Mutating a nanobody against a Methylobacterium DUF6894 protein

The target was a DUF6894 domain-containing protein from Methylobacterium, possibly a single domain of it: MPRFFIDTDDSAHVIIDEDGAEYRDLASAEDMAMRTLPEMAQSRHPARNWREISATVRDEAGVIRFRASLALTVERVRLDRNAPEKAAA

The starting binder was a nanobody, numbered here sequentially along its chain, as is the target: QVQLVESGGGLVQAGGTLKLSCAASGSISFSFLAAWYRQAPGKQRELVASIVGDDDEYYADSVKGRFTISKDNAENTLYLRMNSLKPEDTAVYYCKAKAYVGGGLHSYWGQGTQVTVSS

Modelled complex:
Amino acid sequence: MPRFFIDTDDSAHVIIDEDGAEYRDLASAEDMAMRTLPEMAQSRHPARNWREISATVRDEAGVIRFRASLALTVERVRLDRNAPEKAAA
Amino acid sequence: QVQLVESGGGLVQAGGTLKLSCAASGSISFSFLAAWYRQAPGKQRELVASIVGDDDEYYADSVKGRFTISKDNAENTLYLRMNSLKPEDTAVYYCKAKAYVGGGLHSYWGQGTQVTVSS
Repeated sequence: MPRFFIDTDDSAHVIIDEDGAEYRDLASAEDMAMRTLPEMAQSRHPARNWREISATVRDEAGVIRFRASLALTVERVRLDRNAPEKAAA
Repeated sequence: QVQLVESGGGLVQAGGTLKLSCAASGSISFSFLAAWYRQAPGKQRELVASIVGDDDEYYADSVKGRFTISKDNAENTLYLRMNSLKPEDTAVYYCKAKAYVGGGLHSYWGQGTQVTVSS
């Protein structure tokens, strides 16, 4: 059983997977890494207009074998009853 | 602090059956990786069975066809049904979860439950 380590980066903190786990194969570890991305996006609400989150699979030699990321973009929409009145700046 | 608790171990004759349980509490769940490991005296800890997600199951060759891993997400409990037990199955059995907690994946281990199979 190959052993892999899945690190996460939510753009504020990097969490290193010190213990790792045994997986059927690299594809199984990739799938596990992919499953963390929605959780990172859901558990934080950024104050900024964008951020990038990522999950990285490392093997026992420390080699990065897979990285997946999501870019999250936020728009703060102003509600203005007369918004079309000021169209150009 | 340990938030996985194994139960169901004990002494059983060869050919017998045991069912191990592992209860998770707090923010720990079996939604990502859930696994059973074992360690016999003087040996390295080895993976027995695992589930990644809901349906990616794995069994070590030494237990395939005799052991069944399962989980109940609603009860937050992991199981190992062990049939046709052999003296070689004697070990401390450990529950493991990798769970998304505090912004990352963390490993959690139970304290272990002893299984002893007499000939």

The site included a helical face of the target, with M32, R35, T36, E39 and M40. Nearby lay its strand residues I6 and T8 and loops carrying the acidic D17, D19 and E22, along with Y23 and R24. All structures and effects on binding here are presumably sensible estimates from a structure prediction model, and none was measured. Each variant was compared with the reference, the best design up to that point.

The first variant combined G53E and D56W in CDR2, and it was superior by the score. G53 had only grazed target R35, whereas the glutamate formed a salt bridge with it, packed against it and target M32, and hydrogen-bonded to the M32 backbone. W56 traded the aspartate's bonds to target R24 and S28 for packing on M1 and R24. The new charge pair plausibly helped, though the mutations were not separated. Both entered the reference.

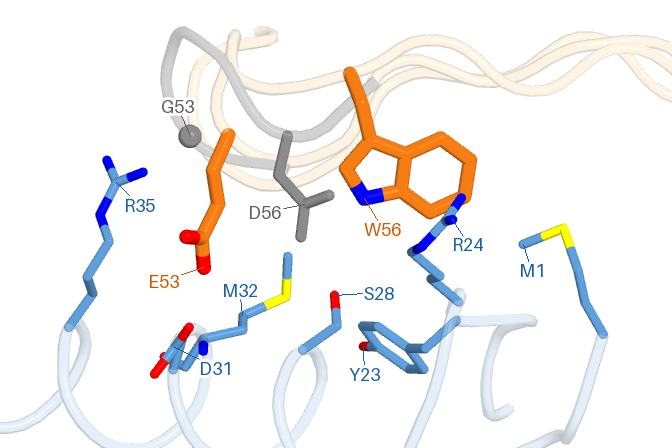
G53E and D56W near target M1, R24, M32 and R35, with old side chains in gray, new ones in orange and target residues in blue. Dashes in these pictures mark polar contacts in a single prediction; the text goes by what most predictions agree on, which may be fewer bonds.

L33S, Y100F and H106Q together proved inferior. In CDR1, the small serine lost the leucine's packing on target Y23, and in CDR3, Q106 gave up the histidine's contact with target I15. F100 still lay against target E39 and M40 and added T36, so the lost packing at the other two positions seemed the likelier cause.

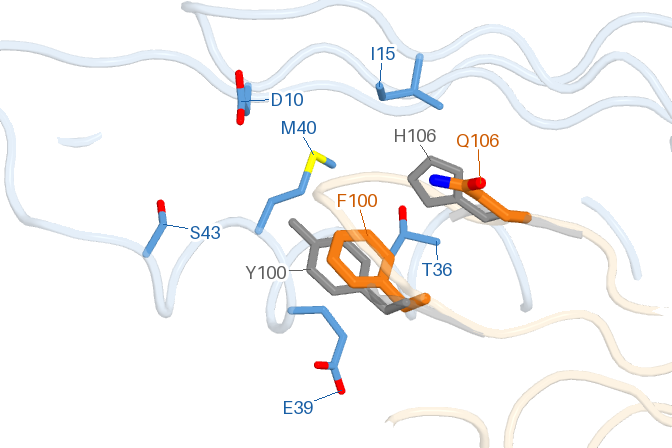
Y100F and H106Q with target I15, T36, E39 and M40.

E53Y with S107Y scored far below the reference. The model could not place this binder with confidence, so there were no new contacts to read. The glutamate that paired with target R35 was gone, and a large ring replaced the serine beside target D19. Either might have disrupted the fit.

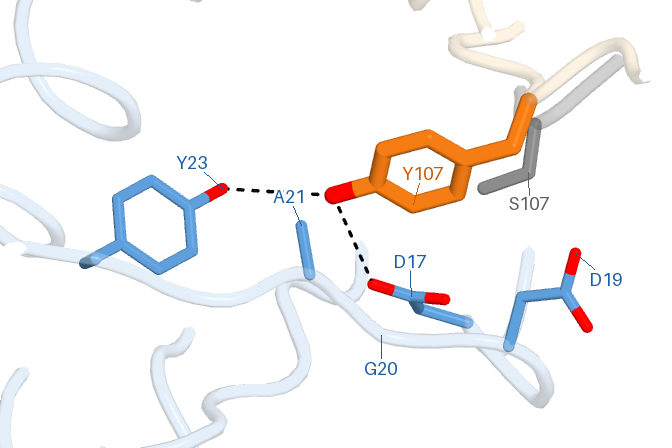
S107Y beside target D17, D19 and G20.

Pairing K98T with Y100W in CDR3 also gave a greatly inferior design. K98 had formed a salt bridge with target D17 and packed on G20 and A21, while threonine made no lasting contact. The binder's K96 lost its salt bridge to target D19 as well. W100 kept the tyrosine's packing and added target T36, which suggested that the damage came at the acidic loop.

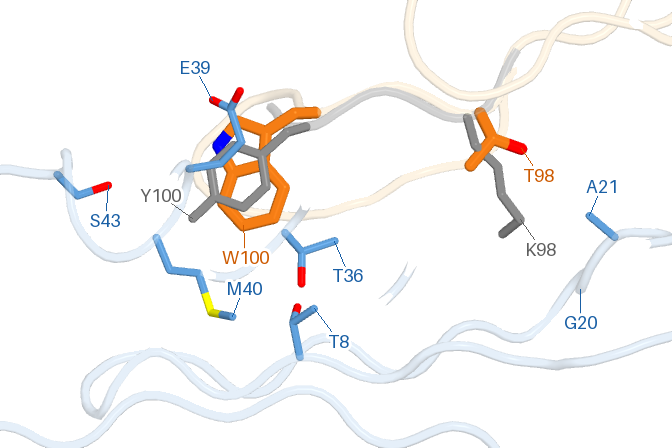
K98T and Y100W with target G20, A21, T36, E39 and M40.

The score fell with S31N, F32L and E53Q. All three weakened the hold on target R35: N31 lost the serine's backbone hydrogen bond to it, L32 reached only target M32, and neutral Q53 packed against the arginine without a salt bridge. A new hydrogen bond from Q53 to the target's D31 backbone apparently did not compensate.

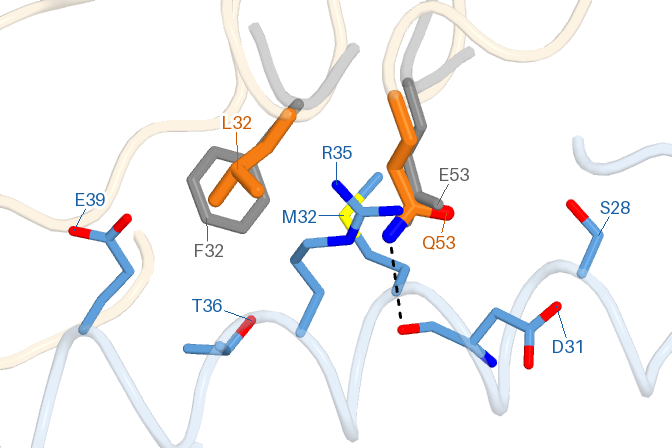
F32L and E53Q against target D31, M32 and R35.

V52I and W56H left the score essentially level, and the reference stayed. Isoleucine reached target Y23, while histidine gave up the tryptophan's packing and only brushed target R24. Either these changes cancelled or neither mattered much.

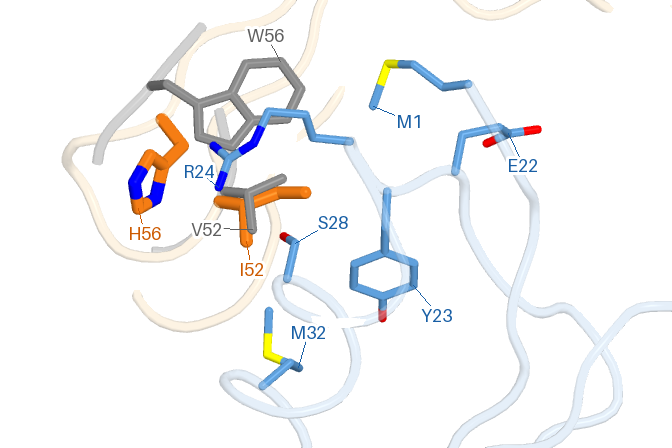
V52I and W56H near target M1, Y23 and R24.

The single mutation H106R was superior and was carried forward. Histidine and arginine both packed on target I15, so the contacts did not explain the gain. A positive charge may have suited this acidic region, although no new salt bridge appeared.

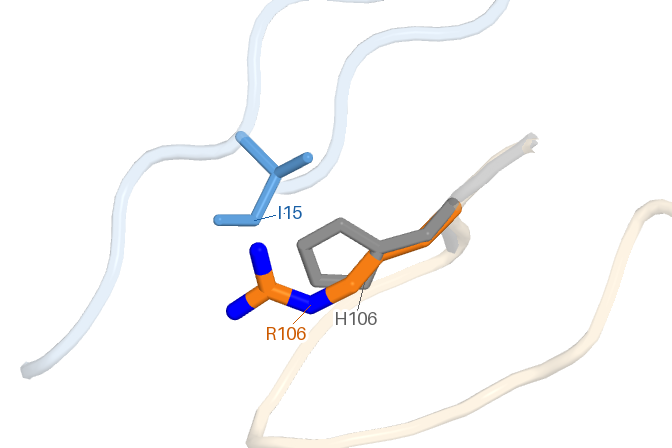
H106R beside target I15.

Next came F32W, W56H and V101G, which together were superior by the score. F32 had covered target M32 and R35, and the larger tryptophan extended along the helix to T36 and E39. The neighbouring binder residue S31 gained a further hydrogen bond to target R35. H56 had no stable contact, nor did position 101 before or after, and the salt bridge from binder K96 to target D19 was lost. That left W32 as the likeliest contributor, and all three mutations joined the reference.

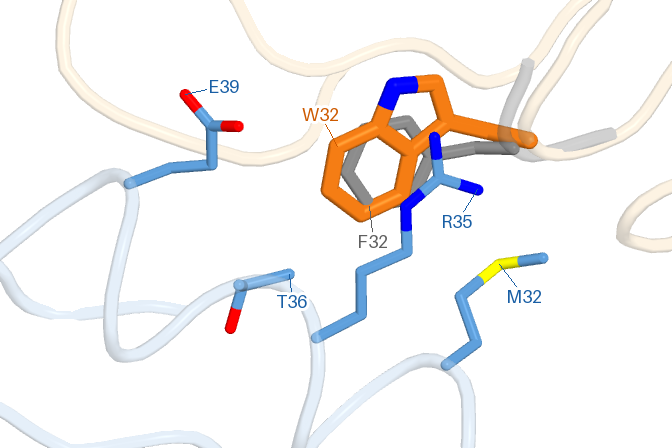
F32W against target M32, R35, T36 and E39.

A variant carrying W32Y and E53G came out inferior. Tyrosine covered the same stretch of helix and even added hydrogen bonds to target E39 and the R35 backbone. However, glycine gave up the salt bridge to target R35 and the contacts with M32, and binder S31 lost its extra bond to the arginine. The new hydrogen bonds seemed a poor exchange.

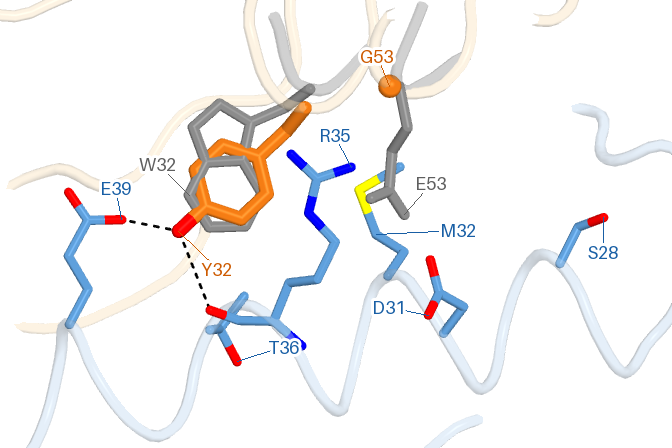
W32Y and E53G with target M32, R35 and E39.

S31Q, E53L and D55W likewise scored below the reference. Q31 lost both of the serine's hydrogen bonds to target R35. L53 packed on target D31, M32 and R35 but offered no charge, and W55 abandoned the aspartate's salt bridge to target R24. Bulk appeared to be no substitute for polar partners at these two arginines.

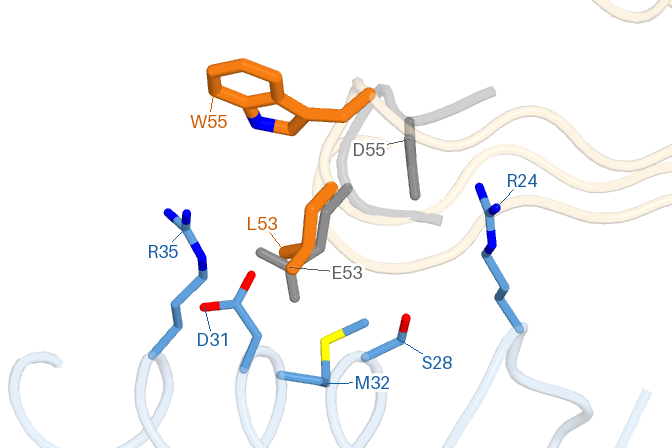
E53L and D55W near target R24, D31, M32 and R35.

With S31R and W32F, the design was inferior by a wide margin. R31 found a salt bridge to target E39, but at the expense of the serine's bonds to R35. F32 no longer reached target T36, and neither did the binder's L105. The new charge pair did not rescue the design.

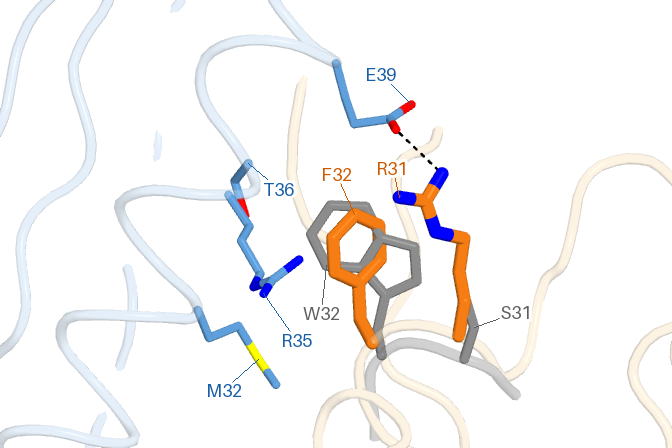
S31R and W32F with target R35, T36 and E39.

W32Y, L33S and E53G made a far inferior combination. It differed from the earlier W32Y and E53G variant only by L33S, so the steeper fall pointed to that mutation. Serine again lost target Y23, binder L105 came away from target M32 and T36, and Y32 lacked its earlier hydrogen bonds. L33 may have supported the surrounding hydrophobic contacts as well as making its own.

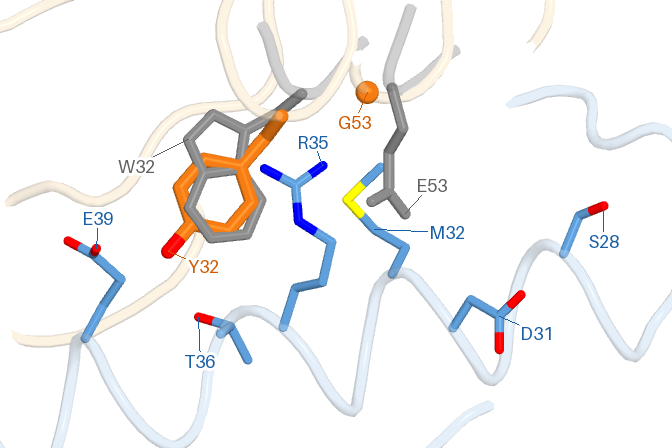
W32Y and E53G, from the variant also carrying L33S, beside target M32, R35, T36 and E39.

G103N and G104W, at the tip of CDR3, sent the score sharply down and left no reliable model of the complex. Both glycines had lain lightly against target T8 and I15. Side chains here may have crowded the target or prevented a turn that glycine allows.

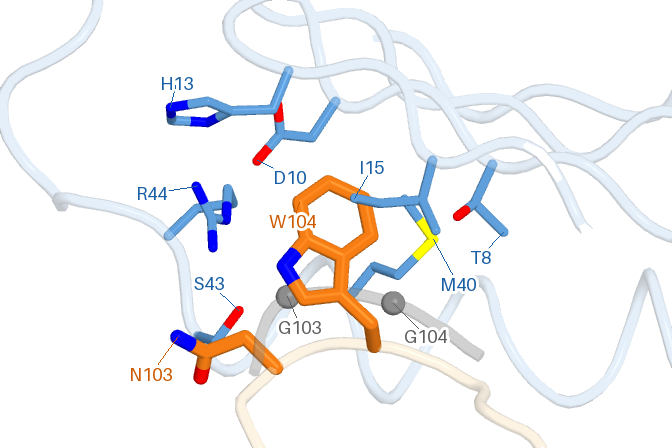
G103N and G104W near target T8, D10, H13 and I15.

W32F on its own was markedly inferior. Phenylalanine still touched target M32, R35, T36 and E39, and the only contact lost was the extra hydrogen bond from binder S31 to R35. That hardly explained so large a fall, but the tryptophan's broader ring may have covered the helix more fully and steadied its neighbour. This variant isolated the value of W32.

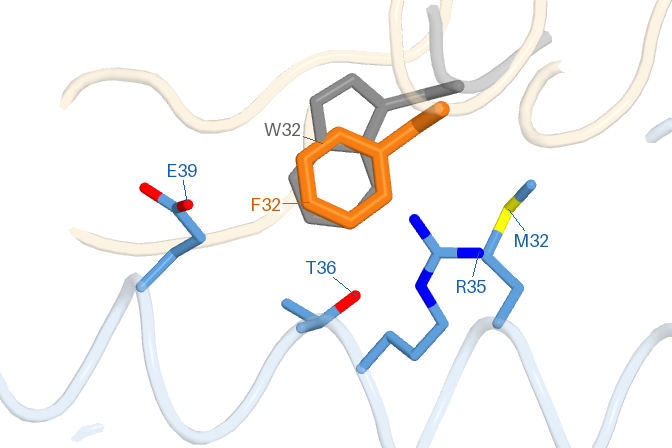
W32F against target M32, R35, T36 and E39.

K98R with G104R fell far short of the reference, and the binder's placement became uncertain. Arginine kept the charge of the lysine that had paired with target D17, but changed its shape, while R104 put bulk where a glycine had been. Their effects could not be told apart.

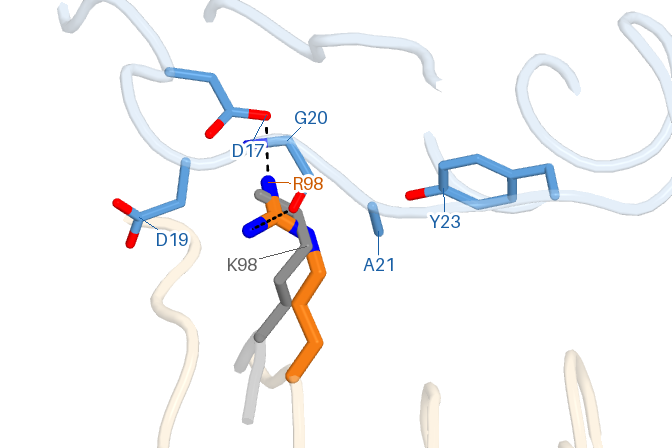
K98R near target D17, D19 and G20.

K96T, G102H and S107R were also heavily inferior, with no trustworthy pose. K96 had hydrogen-bonded to the backbone of target G20, which threonine was probably too short to reach. G102 had skimmed target H13, and S107 target D17 and D19, so larger residues may not have fitted. Placing an arginine near the acidic loop was not enough.

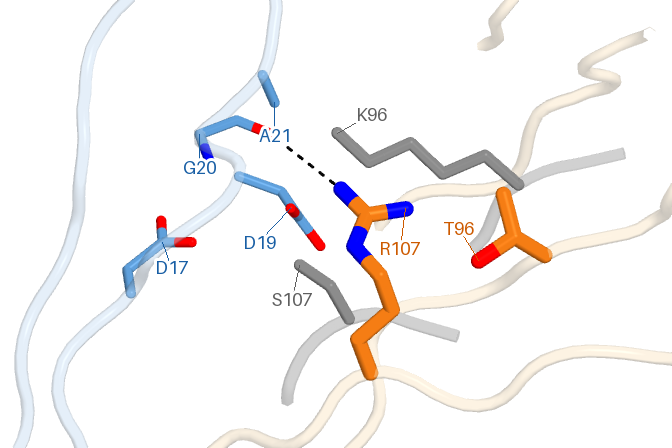
K96T and S107R beside target D17, D19 and G20.

The combination of W32F, E53G and L105T was far inferior by the score, and it too could not be positioned confidently. Besides removing the tryptophan and glutamate from the helix, it replaced a leucine that had packed on target I6, M32 and T36. Since W32F alone was already costly, the share due to L105T remained unknown.

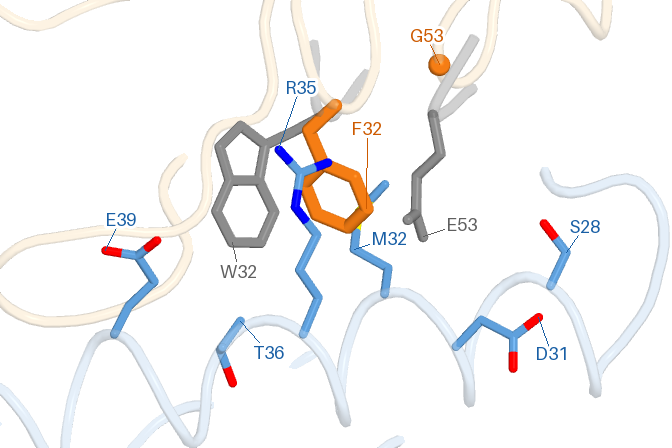
W32F and E53G laid onto the earlier design's pose, with target M32, R35, T36 and E39.

The best design overall carried F32W, G53E, D56H, V101G and H106R. It was far superior to the start by the score, and its predicted interface was confident: QVQLVESGGGLVQAGGTLKLSCAASGSISFSWLAAWYRQAPGKQRELVASIVEDDHEYYADSVKGRFTISKDNAENTLYLRMNSLKPEDTAVYYCKAKAYGGGGLRSYWGQGTQVTVSS

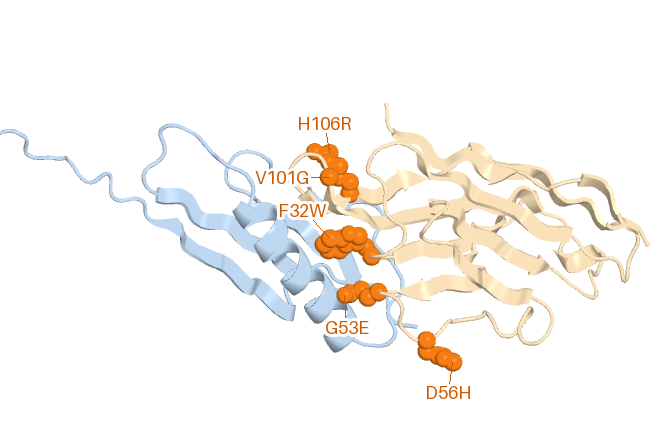
The whole final complex, with the target in pale blue, the binder in pale orange and the side chains that differ from the start as orange spheres.

For this target, the predictions favored a broad aromatic ring on the helix and polar partners around R35. On the binder, that meant tryptophan at 32, serine at 31 and glutamate at 53, with L33 against target Y23. The best model also placed binder L105 on target I6, M32 and T36, and binder Y100 on target E39 and M40. Binder K96 and K98 met the acidic loop and D55 paired with target R24, although these were only changed alongside other residues. Arginine was preferred to histidine at binder position 106, while 56 and 101 needed no steady contact. The predictions argued against shrinking W32 or L33, removing the charge at 53 or 98, and adding bulk at G102 to G104 or S107, with only W32 and L33 isolated from accompanying mutations.